# Shaping a nanobody around an aspartate

An aspartate on a surface loop, flanked by helix ends and strands, marks this site on a pyruvate kinase C-terminal domain-containing protein from candidate division MSBL1. The binder is a nanobody. All structures and effects on binding here are computed predictions, not measurements.

Target sequence: MNRKDLQKELTLFKEKGSVNTRACFEAVADRINDLGLQYVIVASTSGETGAKAVNFFKKHDVKIVVVSHQYGFKKDGEIEFQDRYRRRIENSDNASLVITPDLLTRVPKITRGKYGGYNPLDLVADTLRIFSQGMKVCIEFTIQAADAGKIPVNEEIVAVAGTSSGADTGIVLQGQHSHKLFQMDVKEIICMPRDK

Starting nanobody: EVQLQASGGGLVQAGGSLRLSCAASRSVSDFFFTGWYRQAPGKQRELVASIRRNGNIYYPDSVKGRFAISRDNAENTVYLQMNSLKPEDTAVYYCNTWVGKMPDFWGQGTQVTVSS

Numbering runs sequentially along each chain rather than by an antibody scheme, and residues are the binder's unless marked as the target's. The aspartate, target Asp61, initially meets all three binding loops, CDR1, CDR2 and CDR3. Each variant is built from and compared with the template, the best design so far.

## CDR3 and the edges of the interface

Problem: Phe31 in CDR1 and Pro103 in CDR3 make no lasting target contact. Would Phe31 to Leu with Pro103 to Glu be worth keeping?

Solution: Yes, predicted binding improves, and both enter the template. Neither new residue holds a contact, so any effect seems indirect. Asn56, Trp98 and Met102 gain packing against target Asn33, Asn94 and Lys63 respectively, while Lys101 loses hydrogen bonds.

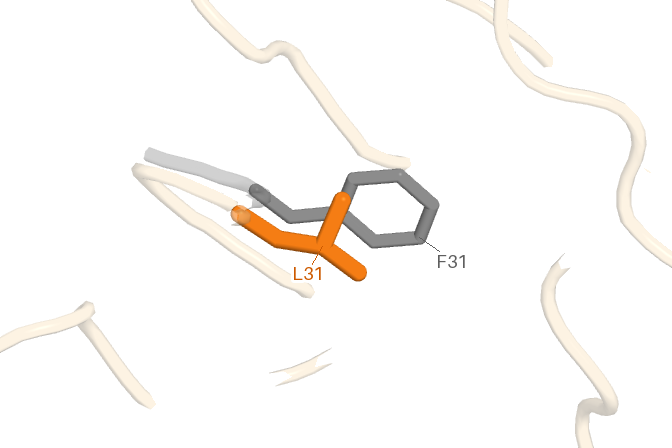
Phe31 to Leu, with the old side chain gray and the new orange; target residues, blue in other close-ups, are too distant to appear. Here and below, any dashes link polar atoms that lie close in one sampled model; the text counts only contacts that most of the models share.

Problem: Met102 in CDR3 lies against target Lys63, Asn94, Ala95 and Ser96. If I introduce Met102 to Ala, does binding go down?

Solution: Yes, it is predicted to drop. Of those partners, alanine keeps only target Lys63, probably because it is too short to span the strand surface.

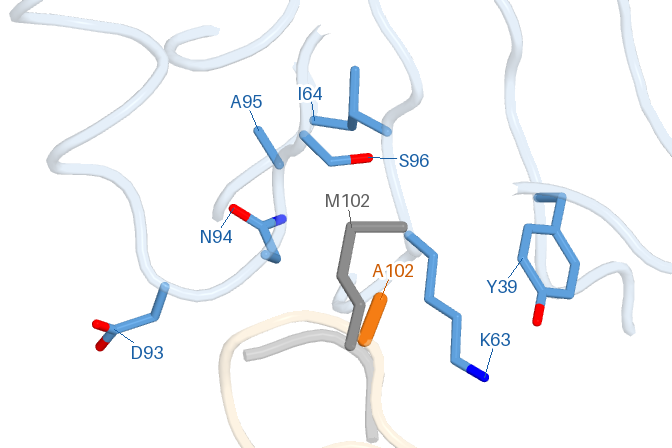
Met102 to Ala beside target Lys63, Asn94, Ala95 and Ser96.

Problem: Gly100 grazes target Asp93, near the patch Met102 covers. Does a variant with Gly100 to Pro and Met102 to Tyr bind less well than the template?

Solution: Yes, far less well in the prediction, with no reliable placement on the target. Proline may restrict the loop, or tyrosine's ring may fit poorly.

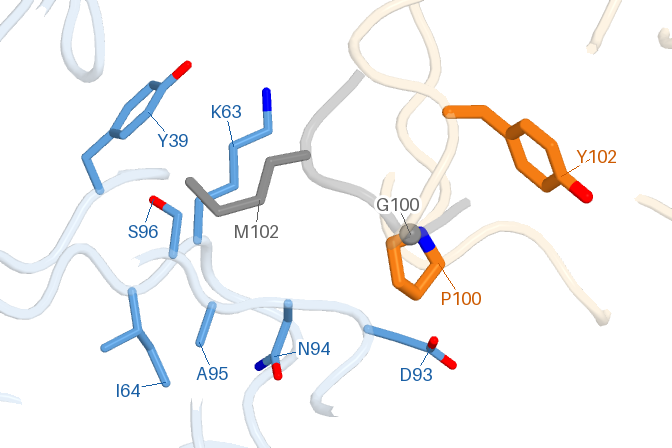
Gly100 to Pro and Met102 to Tyr, laid onto the template's pose near target Lys63, Asp93 and Asn94.

Problem: Asn56 in CDR2 rests on target Asn33, and Met102 on the target's strands. Is the binder improved by Asn56 to Glu with Met102 to Pro?

Solution: It appears not; predicted binding worsens sharply, and no convincing complex forms. Proline's short reach and missing backbone NH could be responsible, as could the added charge.

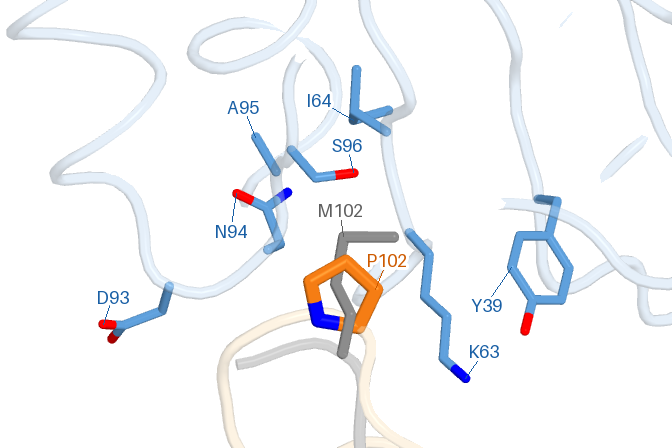
Met102 to Pro near target Lys63, Asn94 and Ser96.

## CDR1 and the target's loops

Problem: Phe33 leans on target Gln38. Would Phe33 to Arg be worth keeping?

Solution: Yes, modelled binding improves, and Arg33 joins the template. It keeps the packing and adds a hydrogen bond to target Gln38, suggesting that this amide suits a partner able to donate one. Trp98 loses its own bond to that glutamine, and Arg52 shifts a hydrogen bond from the backbone of target Asp61 to that of target His60.

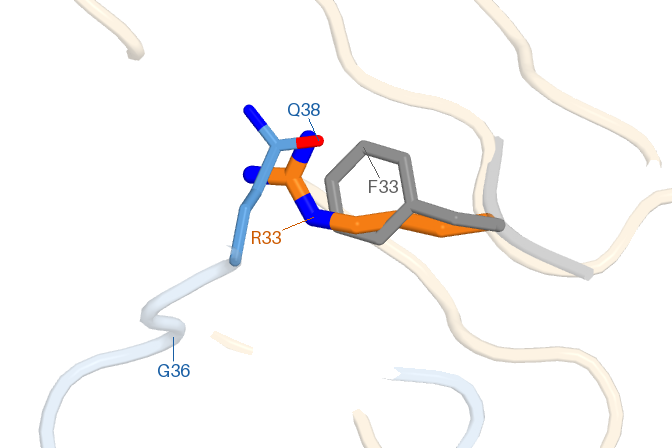
Phe33 to Arg beside target Gly36 and Gln38.

Problem: Phe32 sits against target Asp61. If I introduce Phe32 to Leu, does binding go down?

Solution: Yes, computed binding drops. Leucine touches the same residue, so the contacts leave this unexplained, though a flat ring may fit better.

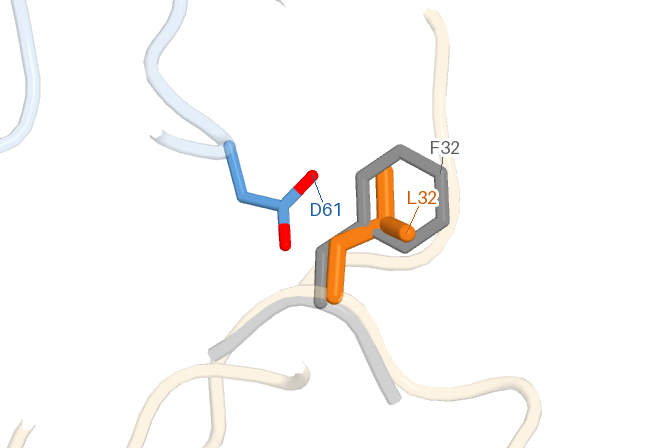
Phe32 to Leu beside target Asp61.

## The helix and strands flanking the aspartate

Problem: Tyr58 in CDR2 covers target Asp34, Leu35 and Gly36 at the end of a helix. Does the Tyr58 to Leu variant bind less well than the template?

Solution: Yes, it is predicted to bind far less well, and its position becomes uncertain. The helix end probably needs a broad aromatic face, which leucine lacks.

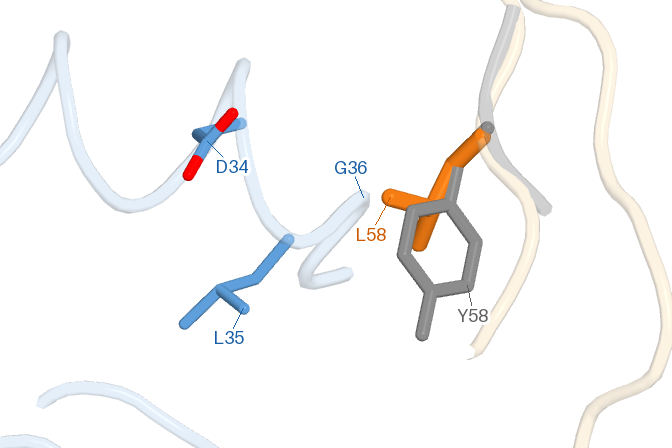
Tyr58 to Leu beside target Asp34, Leu35 and Gly36.

Problem: Arg33 bonds to target Gln38, Gly100 brushes target Asp93, and Met102 covers the strands. Is the binder improved by Arg33 to Tyr, Gly100 to Asn and Met102 to Gln?

Solution: It appears not; modelled binding is much worse, with no dependable pose. Losing arginine's hydrogen bond or methionine's nonpolar packing may matter, but the changes cannot be separated.

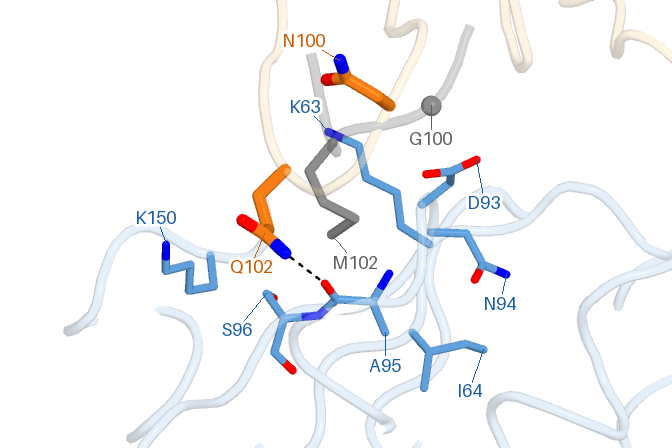
Gly100 to Asn and Met102 to Gln near target Lys63, Asp93 and Asn94.

Problem: Phe32 touches target Asp61, Tyr58 covers the helix end, and Lys101 holds target Asp93 by a salt bridge and a backbone hydrogen bond. Would Phe32 to Ile, Tyr58 to Pro and Lys101 to Arg be worth adopting?

Solution: No, predicted binding declines steeply. Ile32 still meets target Asp61, but Pro58 loses the helix and Arg101 only skims target Lys63, Asp93 and Asn94. Weakened contact on both flanks plausibly contributes.

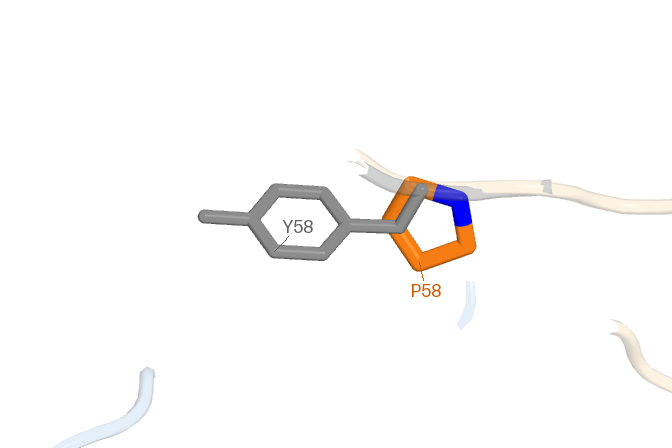
Tyr58 to Pro, with the old binder laid onto the new pose and no target residue close enough to draw.

Problem: Arg53 in CDR2 forms a salt bridge with target Asp61, while Arg33 holds target Gln38 and Met102 the strands. If I introduce Arg33 to Gly, Arg53 to Gly and Met102 to Phe, does binding go down?

Solution: Yes, it falls heavily in the prediction, leaving no trustworthy arrangement. Glycine cannot replace either arginine's polar contacts, and phenylalanine may be too rigid for methionine's place.

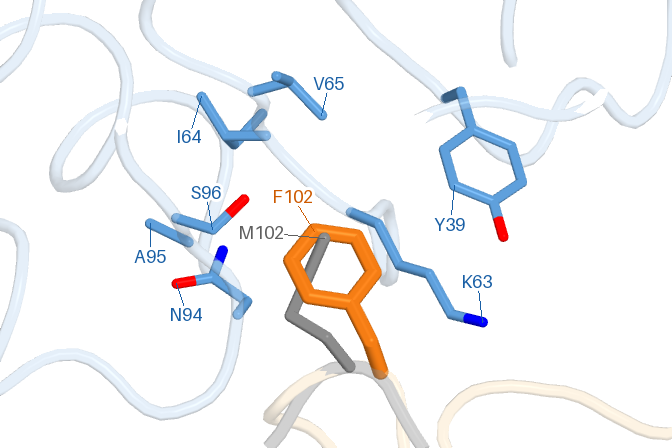
Met102 to Phe near target Tyr39, Lys63 and Asn94.

Problem: Arg33, Arg53 and Gly100 meet target Gln38, Asp61 and, faintly, Asp93. Does a variant with Arg33 to Thr, Arg53 to Glu and Gly100 to His bind less well than the template?

Solution: Yes, it is expected to bind far less well, and no clear pose emerges. Glutamate facing target Asp61 would replace attraction with repulsion, one likely cause among several.

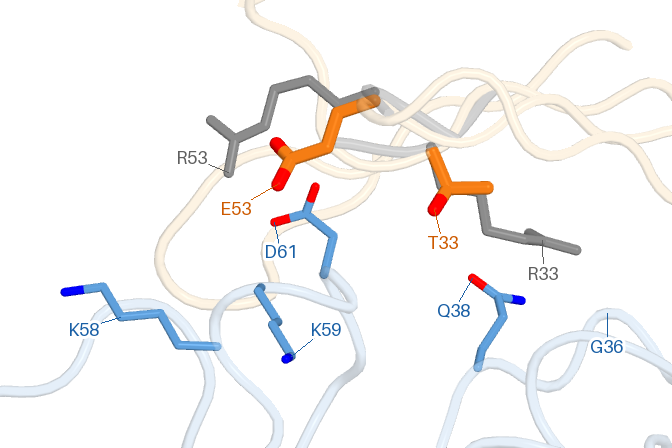
Arg33 to Thr and Arg53 to Glu, laid onto the template's pose near target Gln38 and Asp61.

Problem: Met102 spans target Lys63 and target Asn94 through Ser96. Is the binder improved by Met102 to Glu?

Solution: It appears not; computed binding worsens greatly. Glutamate holds no lasting contact despite the nearby lysine. The patch seems to favor nonpolar packing, whereas a carboxylate is costly to remove from water.

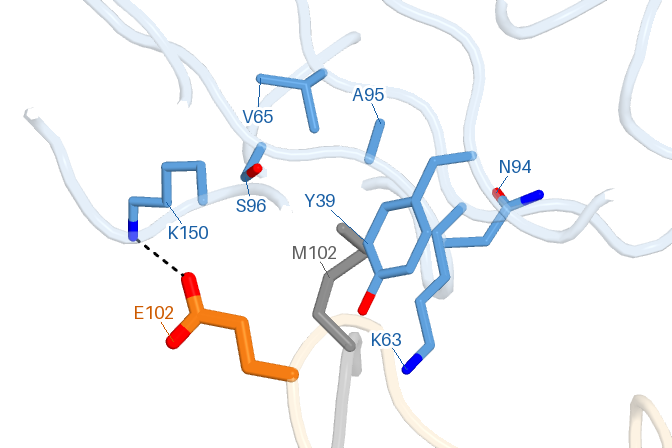
Met102 to Glu near target Lys63, Asn94 and Lys150.

## Around the aspartate's loop

Problem: Arg52 bonds to the backbone of target Leu37 and His60, and Met102 lies across the strands. Would Arg52 to Met with Met102 to Gly be worth keeping?

Solution: No, predicted binding declines sharply. Met52 rests on target Asp61 without those bonds, Gly102 hardly reaches target Lys63, and Tyr37 loses its bond to target Gln38. Lost bonding and packing probably outweigh the hydrogen bonds gained elsewhere.

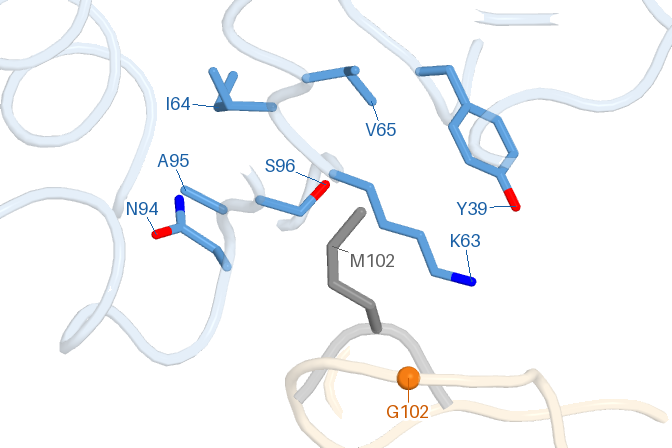
Met102 to Gly near target Lys63, Asn94 and Ser96.

Problem: Phe32 presses on target Asp61. If I introduce Phe32 to Trp, does binding go down?

Solution: Yes, modelled binding drops. Tryptophan keeps that contact and also reaches target Asn94. Gly100 and Met102 gain backbone hydrogen bonds, but Lys101 loses its backbone bond to target Asp93. The larger ring may nudge CDR3 into a poorer fit.

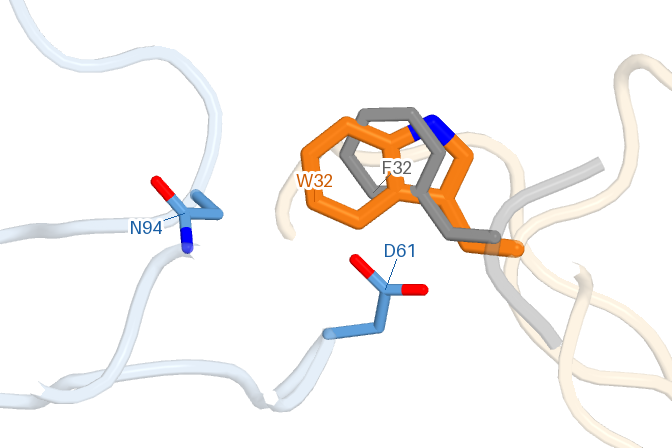
Phe32 to Trp beside target Asp61 and Asn94.

Problem: Ser29 has no stable target contact, Arg52 bonds to the backbone of target Leu37 and His60, and Asn56 now only grazes target Asn33. Does a variant with Ser29 to Glu, Arg52 to Gln and Asn56 to Val bind less well than the template?

Solution: No, it is predicted to bind better, and all three are carried forward. Gln52 bonds to target Asn33 and the backbone of target His60, and nestles against target His60 and Asp61. Val56 rests on target Asn33, while Glu29 stays free. The backbones of Arg33 and Arg53 gain bonds to target Asp61, though Tyr37 releases target Gln38. The shorter glutamine may let the loops settle closer, but no single change can take the credit.

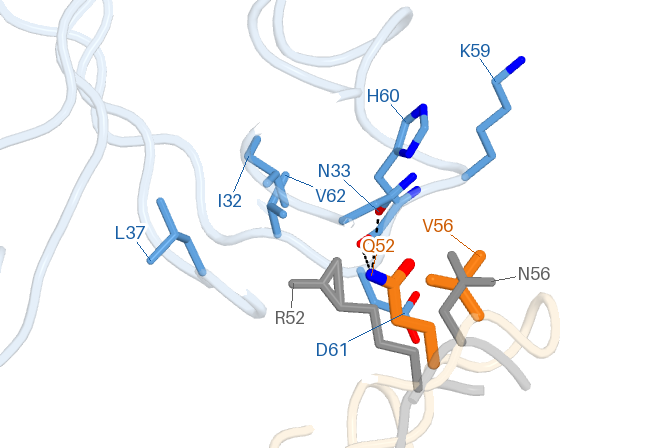
Arg52 to Gln and Asn56 to Val beside target Asn33, His60 and Asp61.

Problem: Arg53 and Asp104 form salt bridges with target Asp61 and Lys63 respectively, and Tyr58 covers the helix end. Is the binder improved by Arg53 to Trp, Tyr58 to Arg and Asp104 to Glu?

Solution: It appears not; predicted binding is far worse, with no credible complex. Tryptophan cannot form a salt bridge, arginine lacks tyrosine's ring, and glutamate lengthens the acidic side chain. Any of these could contribute.

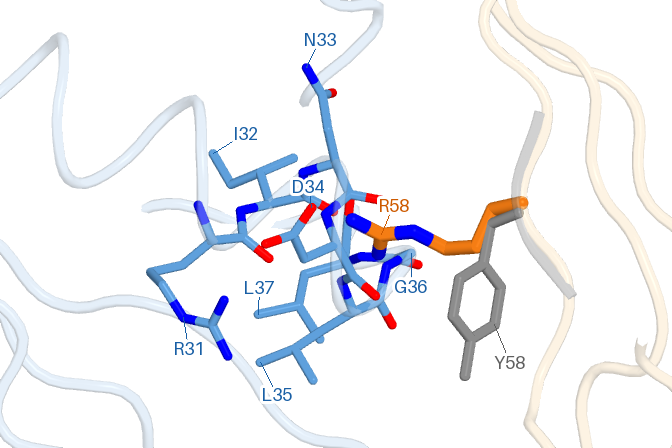
Tyr58 to Arg, laid onto the template's pose near target Asp34, Leu35 and Gly36.

## The whole interface

The best design combines Ser29 to Glu, Phe31 to Leu, Phe33 to Arg, Arg52 to Gln, Asn56 to Val and Pro103 to Glu. It is predicted to bind far better than the start, with moderate confidence in its interface.

Final sequence: EVQLQASGGGLVQAGGSLRLSCAASRSVEDLFRTGWYRQAPGKQRELVASIQRNGVIYYPDSVKGRFAISRDNAENTVYLQMNSLKPEDTAVYYCNTWVGKMEDFWGQGTQVTVSS

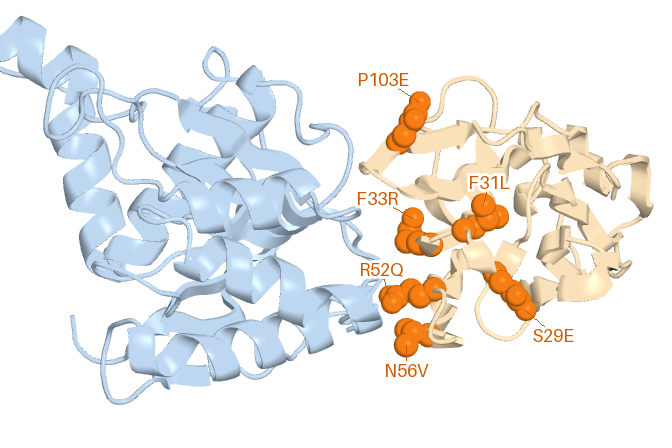
The final complex, with the target pale blue, the binder pale orange and side chains that differ from the start as orange spheres.

The predictions favor a polar center with packing on both flanks. Target Asp61 is enclosed by positively charged Arg53, backbone hydrogen bonds and the rings of Phe32 and Trp98, while Arg33 offers target Gln38 a hydrogen-bond donor. An amide at binder position 52 and a small nonpolar side chain at 56 suit target Asn33, though they are tested only within a group of changes.

On the flanks, the predictions favor aromatic Tyr58 over the helix end and flexible, nonpolar Met102 across the strands. Nearby, Lys101 pairs its backbone with target Asp93, and Asp104 pairs its charge with target Lys63.

Single changes argue against leucine or tryptophan at binder position 32, leucine at 58, and alanine or glutamate at 102. Replacing Arg53 or Gly100 also looks unfavorable, but that evidence comes only from variants with several changes.